# Fitting a minibinder to an immunity protein from Hymenobacter

A phenylalanine sits on a helix in the middle of our site, offering an aromatic surface among serines and charged side chains. It belongs to our target, an Immunity protein 63 domain-containing protein from Hymenobacter.

Here is the target: MLALGALEAVVKALGQQLDAPPELLPTFGYNRDFAYPEVRVSQAGYHWVIVERGREEENRVFAQLDELLYQVFESVTFSLASSYELRHRIEGQDSRILLFARQVALLAQLDASWADRCRTKADFYLTGRP

And here is our starting binder, 67 residues long: MDEEEAIDELLAMLKSSPPYNREELYKYKRLYYRLLSKVKKNRKEKKQAKKIEREFEKLEKKLEKKR

This is the structural model for those sequences.
Amino acid sequence: MLALGALEAVVKALGQQLDAPPELLPTFGYNRDFAYPEVRVSQAGYHWVIVERGREEENRVFAQLDELLYQVFESVTFSLASSYELRHRIEGQDSRILLFARQVALLAQLDASWADRCRTKADFYLTGRP
Amino acid sequence: MDEEEAIDELLAMLKSSPPYNREELYKYKRLYYRLLSKVKKNRKEKKQAKKIEREFEKLEKKLEKKR
Repeated sequence: MLALGALEAVVKALGQQLDAPPELLPTFGYNRDFAYPEVRVSQAGYHWVIVERGREEENRVFAQLDELLYQVFESVTFSLASSYELRHRIEGQDSRILLFARQVALLAQLDASWADRCRTKADFYLTGRP
Repeated sequence: MDEEEAIDELLAMLKSSPPYNREELYKYKRLYYRLLSKVKKNRKEKKQAKKIEREFEKLEKKLEKKR
């Protein structure tokens, strides 16, 4: 299990691989509120933490590094894909179609299995099958 | 498209294609907060912000019942 500093280094390297602005990456061991994602490491595993209005609204724990990294980069690529969709919006089309297609392509730059996982989730969202 | 227009488009997306879970809701909230930080504050923008914040509150309550 990686220590927080080593985890931060891994996340930053992947972020640079995507050419992602640093402000899209989570914080490490502190929060910024406003639903900014925070990453922590404990004996229980890797934590994905959301703080809003001073309250810890979410604290998910992942046993494996790959699971946490997917959560982080699914979030980062969503932000990048959202910006892309807003600039390239296709009138008359569900905006999520272009957004999710872009997100999957971005994840594929990092990990093919992450892209496949995201594609499966996007298909559920677009068909309305929870 | 400027940030004010992007916020209007986000509100429209939330209404037409609401998030299925809290994870998705928070991704949209983070997008909103980022856009809001770039908008010059005036009475029009404050009214716009209240509209989308009310929609986020509504969706959050709806998704909490599905937990």

Every effect we discuss reflects how a model rates the interface it predicts, so structures and outcomes alike are computed, not measured.

That phenylalanine is target Phe78. The binder's second helix lies across it, while the first helix and the following loop reach target Leu86, Arg89 and Tyr125. Each candidate is made from, and compared with, the best design so far, which we call the working design.

## The start of the second helix

We begin with serine in place of Asn21 and methionine in place of Glu24. The pair is predicted to be neutral. Serine preserves the loop's hydrogen bond to target Tyr125, and methionine reaches beyond that ring to target Phe78 and Phe100. The added contact brings no evident gain, so we keep neither.

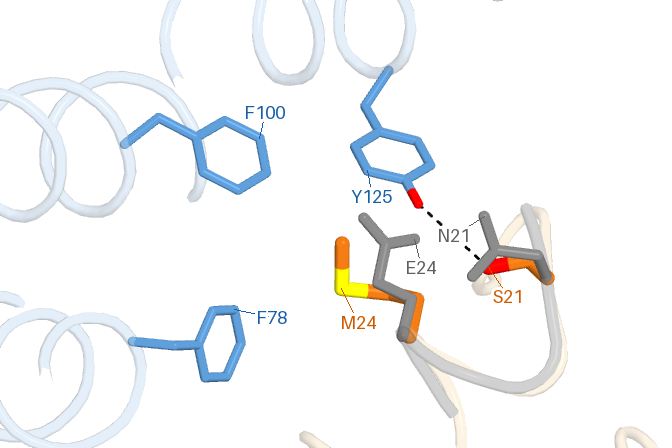
Serine in place of Asn21 and methionine in place of Glu24, with old side chains gray, new ones orange, and target Phe78, Phe100 and Tyr125 blue. Each close-up shows one of several predicted models, with close polar atoms joined by dashes; a bond that most other predictions lack is treated as absent in the text.

Histidine in place of Arg22 leaves predicted binding about the same. Arginine holds target Glu57 through a salt bridge and a backbone hydrogen bond, whereas histidine only grazes target Glu58. Those bonds seem dispensable here, though arginine stays.

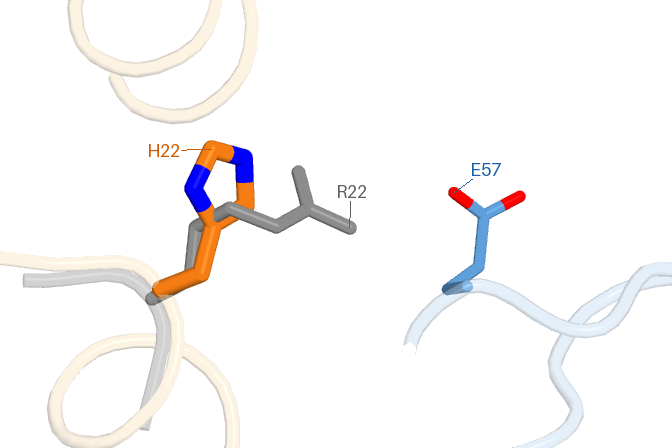
Histidine in place of Arg22, beside target Glu57.

Now take phenylalanine in place of Tyr20, with aspartate in place of both Glu24 and Arg34. The prediction is again neutral, and nothing carries forward. Phenylalanine lies against target Phe124, Tyr125 and Pro130. Binder Asp24 pairs with target Lys121 but approaches the like charge of target Glu74, and position 34 loses its hold on target Leu24. Gains and losses may cancel.

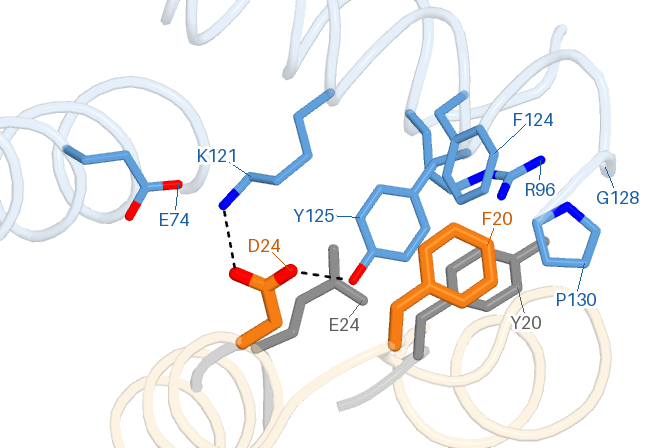
Phenylalanine in place of Tyr20 and aspartate in place of Glu24, with target Glu74, Lys121, Phe124 and Tyr125.

With leucine in place of Arg22 and isoleucine in place of Glu24, the candidate is far less likely to bind, by the model. The original residues meet target Glu57 and Tyr125, but the edited binder cannot be placed reliably, leaving no new contacts to interpret.

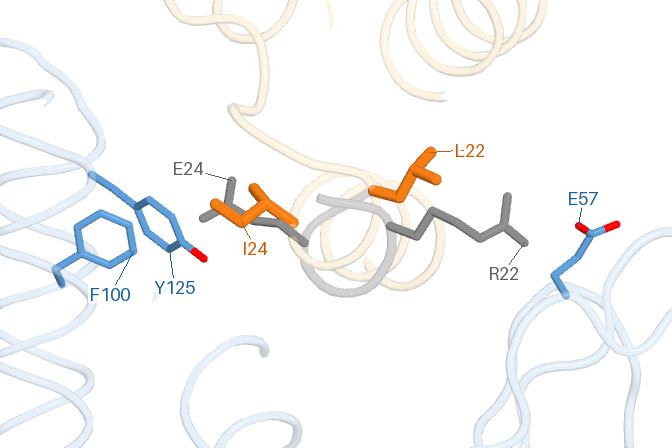
Leucine in place of Arg22 and isoleucine in place of Glu24, with target Glu57, Phe100 and Tyr125.

## Along the second helix and its flanks

Proline in place of Leu31 and arginine in place of Tyr33 are predicted to be strongly deleterious. Leucine rests on target Ser82, while tyrosine touches target Phe34 and hydrogen-bonds to target Glu52. After the edits, no dependable arrangement emerges. Proline plausibly disrupts the helix, but we cannot separate that from losing the ring.

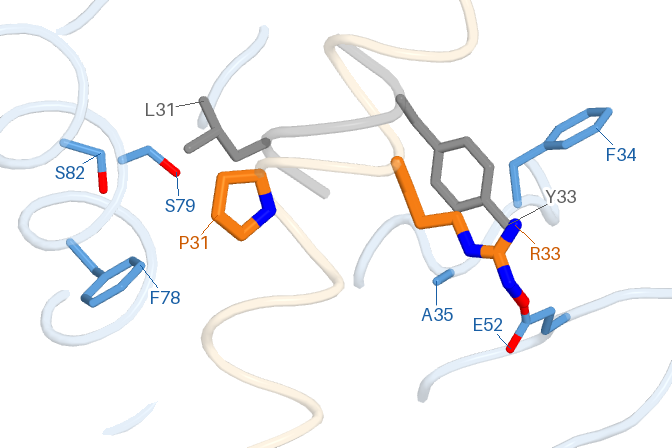
Proline in place of Leu31 and arginine in place of Tyr33, with target Phe34, Glu52 and Ser82.

Next come isoleucine in place of both Ala6 and Tyr28, and asparagine in place of Tyr33. They are predicted to destabilize the complex severely. The old residues touch target Leu86, Phe78 and Phe34, respectively; the new binder's position is uncertain. Both candidates lacking Tyr33 fare badly, which hints at its importance without isolating it.

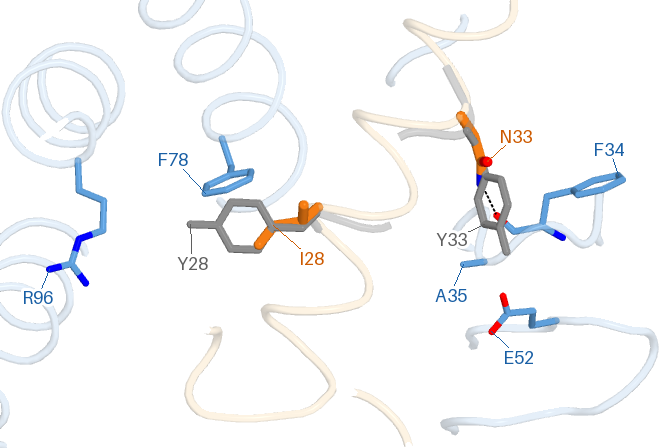
Isoleucine in place of Tyr28 and asparagine in place of Tyr33, with target Phe34, Glu52 and Phe78.

Alanine in place of Lys29 is predicted to be deleterious. Lysine lies against target Glu52 and forms a salt bridge with it, while alanine makes no lasting contact. This single edit suggests that the pairing is worthwhile even with positive target Arg53 nearby.

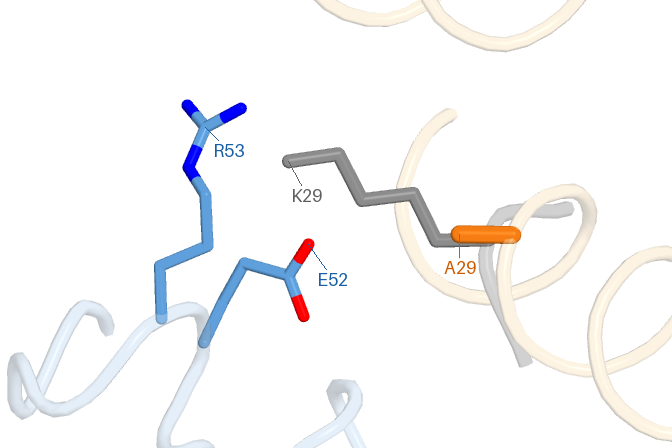
Alanine in place of Lys29, near target Glu52 and Arg53.

Aspartate in place of Ala6, together with methionine in place of Arg34, makes binding less likely, by the model. The positions still touch target Leu86 and Leu24, respectively, but binder Arg30 loses its hydrogen bond to the backbone of target Ala35. A charge against leucine may be costly, though either edit could be responsible.

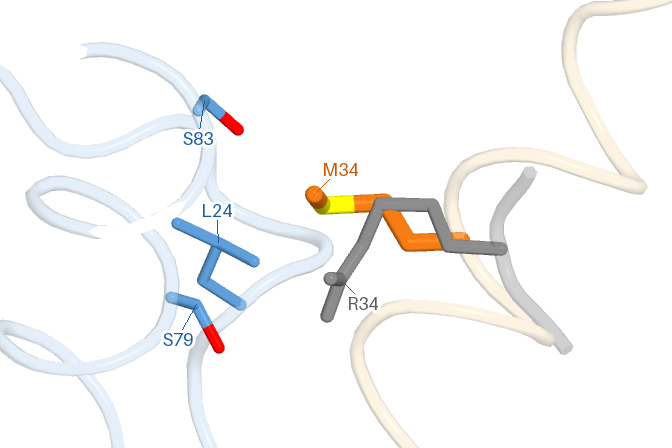
Methionine in place of Arg34, with target Leu24, Ser79 and Ser83.

What about valine in place of Glu24? It is predicted to destabilize the complex. Both side chains touch target Tyr125, so contacts do not explain this. Valine branches close to the backbone, which helices tend to disfavor, and the isoleucine we saw here shares that shape.

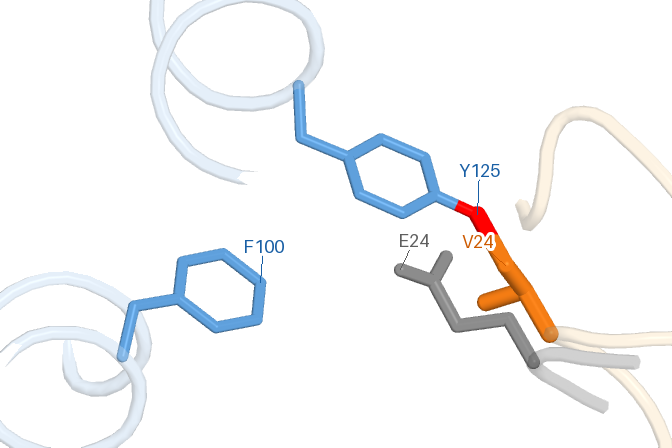
Valine in place of Glu24, near target Phe100 and Tyr125.

Consider tyrosine in place of Glu9, with methionine in place of both Tyr20 and Arg34. The predicted effect is deleterious. The new tyrosine touches target Leu86 and Arg89 but gives up the salt bridge to the latter, a possible cause. The methionines retain contact with target Tyr125 and Leu24. Our working design is still the starting sequence.

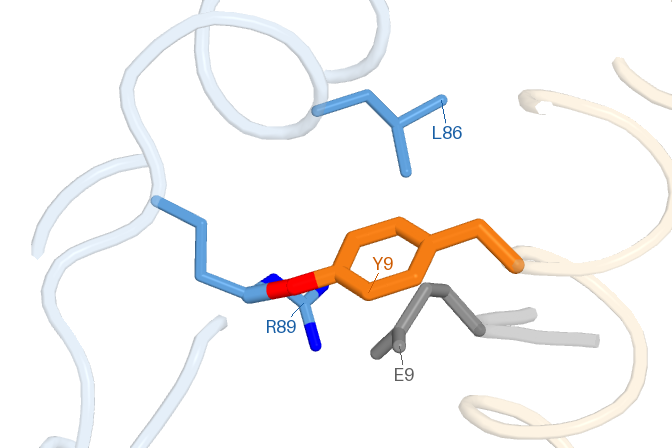
Tyrosine in place of Glu9, beside target Leu86 and Arg89.

## The central target helix and its neighboring loop

Histidine in place of Lys27 and asparagine in place of Arg30 come out neutral in the prediction. Histidine trades a salt bridge to target Glu74 for a hydrogen bond. Asparagine merely brushes the target loop around Ala35, giving up arginine's hydrogen bonds to that residue and to target Ser75. The long arginine appears replaceable, but we adopt neither edit.

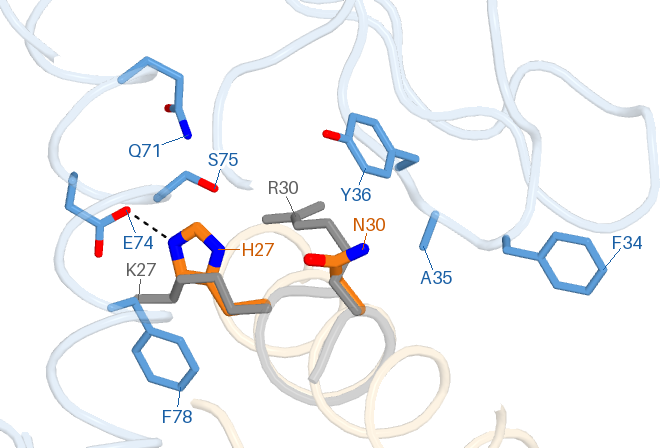
Histidine in place of Lys27 and asparagine in place of Arg30, with target Ala35, Glu74, Ser75 and Phe78.

Pair asparagine in place of Arg30 with phenylalanine in place of Leu31, and the result is predicted to be beneficial. Asparagine now hydrogen-bonds to the backbone of target Phe34 and touches target Ala35. Where leucine meets only target Ser82, phenylalanine also covers target Ser83 and Leu86. That broader packing is a plausible explanation, although neither edit is tested alone. Both enter the working design.

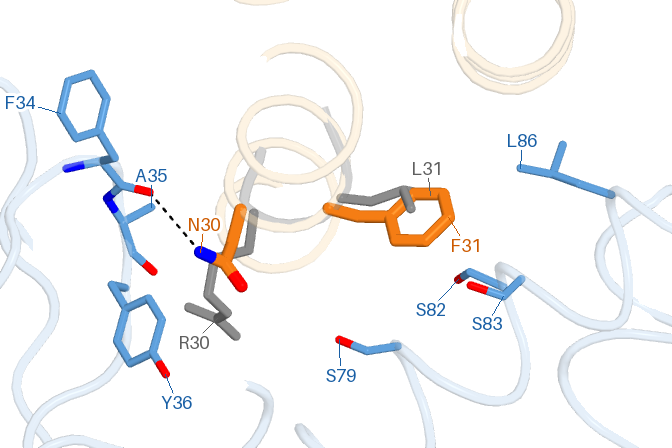
Asparagine in place of Arg30 and phenylalanine in place of Leu31, with target Phe34, Ala35, Ser82, Ser83 and Leu86.

With leucine in place of Tyr26, the candidate is about as likely to bind, by the model. Leucine keeps contact with target Ile50 and Glu57 and loses target Glu52. Nonpolar bulk may be enough here, but we retain tyrosine.

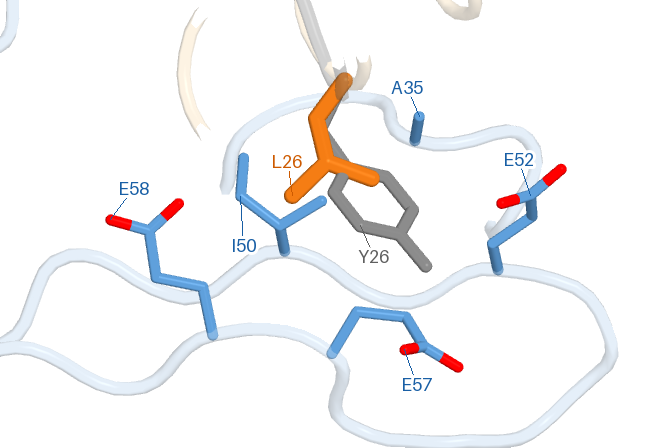
Leucine in place of Tyr26, near target Ile50, Glu52 and Glu57.

Now we have arginine in place of Ala6, leucine in place of Asn21 and serine in place of Asn30. The model predicts a large destabilization. In the working design, alanine skims target Leu86, and the asparagines hydrogen-bond to target Tyr125 and Phe34. Losing those bonds could matter, but without a trustworthy new structure the cause stays open.

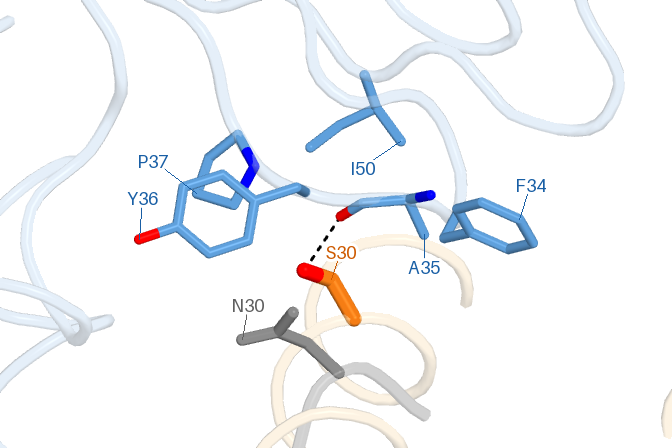
Serine in place of Asn30, with target Phe34, Ala35, Tyr36 and Pro37.

Another candidate carries aspartate in place of Met13, tyrosine in place of Lys27 and histidine in place of Tyr28. Together they are predicted to stabilize the complex. Where methionine simply touches target Ser95, aspartate hydrogen-bonds to it and pairs with target Arg89, despite negative target Glu85 nearby.

Binder Tyr27 gives up lysine's salt bridge but hydrogen-bonds to target Gln71 and Glu74, lies against target Ser75 and Phe78, and removes a positive charge near target Lys121. Histidine maintains contact with target Phe78. We cannot divide the credit, and all three edits carry forward.

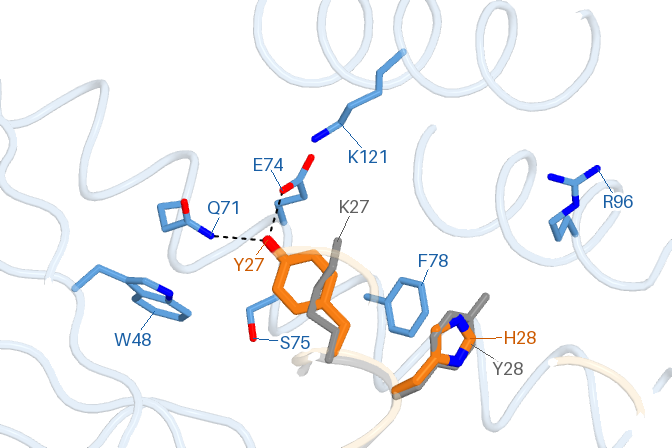
Tyrosine in place of Lys27 and histidine in place of Tyr28, with target Gln71, Glu74, Ser75, Phe78 and Lys121.

Valine in place of Tyr20, lysine in place of Arg22 and asparagine in place of Tyr27 make binding less likely, by the model. Valine keeps target Tyr125 but loses target Phe124 and Pro130. Lysine scarcely reaches target Glu58, arginine's salt-bridge partner in this design. Asparagine retains target Glu74 and Phe78 but loses Gln71 and Ser75. The smaller side chains probably cover too little, and we leave them behind.

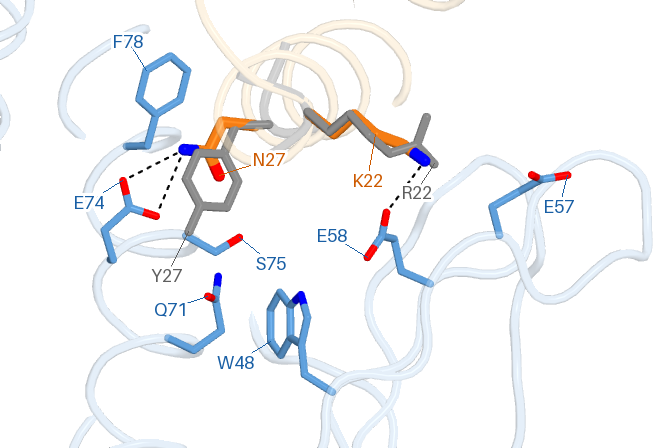
Lysine in place of Arg22 and asparagine in place of Tyr27, with target Glu57, Glu58, Gln71, Glu74 and Phe78.

## The third helix and the aromatic patch

Arginine in place of Glu53, on the binder's third helix, is predicted to be deleterious. Glutamate lightly touches the target's own Arg53, while the new arginine finds no steady partner. Charge repulsion may contribute, and binder Asp13 also loses its hydrogen bond to target Ser95. Glutamate stays.

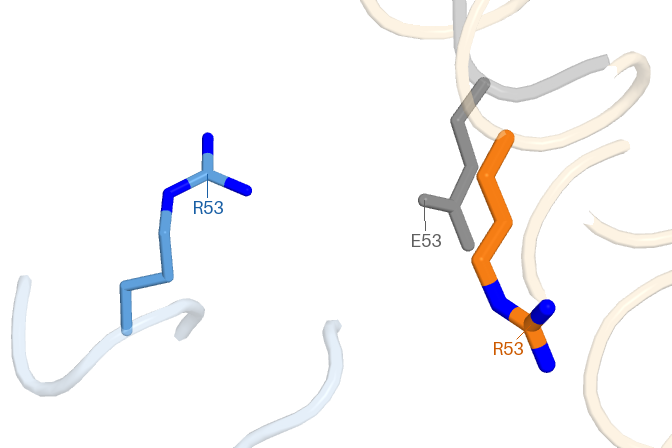
Arginine in place of binder Glu53, with target Arg53.

Leucine in place of Glu24 is predicted to be beneficial. Glutamate now only grazes target Phe100 and Tyr125, whereas leucine settles against target Phe78 and Tyr125. It probably combines a good fit to these rings with a shape that suits a helix. Being nonpolar seems insufficient, given the earlier loss with valine and the neutral candidate containing methionine, though both come from the starting design. We keep leucine.

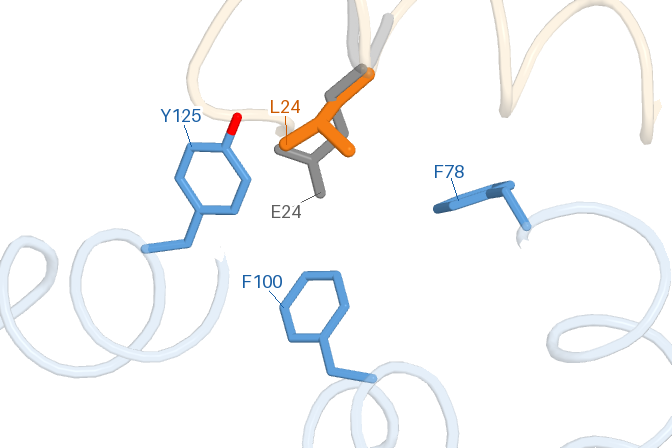
Leucine in place of Glu24, with target Phe78, Phe100 and Tyr125.

## The whole interface

That candidate is our overall best and is far more likely to bind than the start, by the model. It carries Asp13, Leu24, Tyr27, His28, Asn30 and Phe31, and its interface is predicted with confidence.

Here is its sequence: MDEEEAIDELLADLKSSPPYNRELLYYHKNFYYRLLSKVKKNRKEKKQAKKIEREFEKLEKKLEKKR

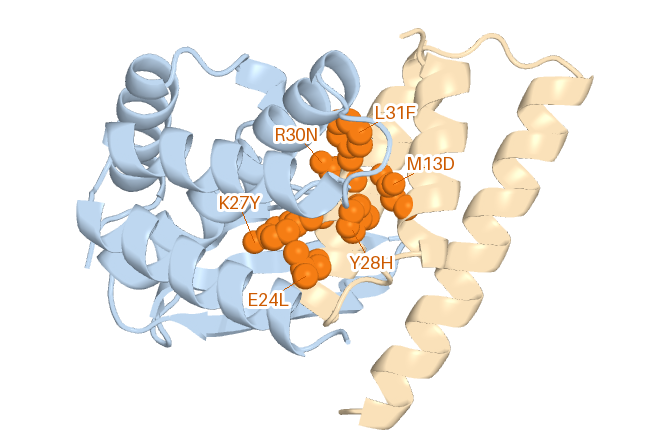
The final complex, with the target pale blue, the binder pale orange and the side chains that differ from the start as orange spheres.

So what does this target want? The predictions favor a second helix that surrounds target Phe78, with leucine at binder position 24, a hydrogen-bonding aromatic at 27 and a ring at 28. Further along, they favor a positive charge at 29 for target Glu52, asparagine at 30 together with phenylalanine at 31, and retaining tyrosine at 33. Single edits support the choices at 24 and 29; the others rest on combinations.

Around that core, the favored design offers acidic residues at 9 and 13 to target Arg89, and an aromatic at 20 and a hydrogen-bonding residue at 21 to target Tyr125. Binder position 22 tolerates histidine, and 26 tolerates leucine.

The predictions argue against valine at 24, trimming 29 to alanine and reversing the charge at binder position 53. More tentatively, they discourage isoleucine at 24, proline within the second helix and losing the ring at 33.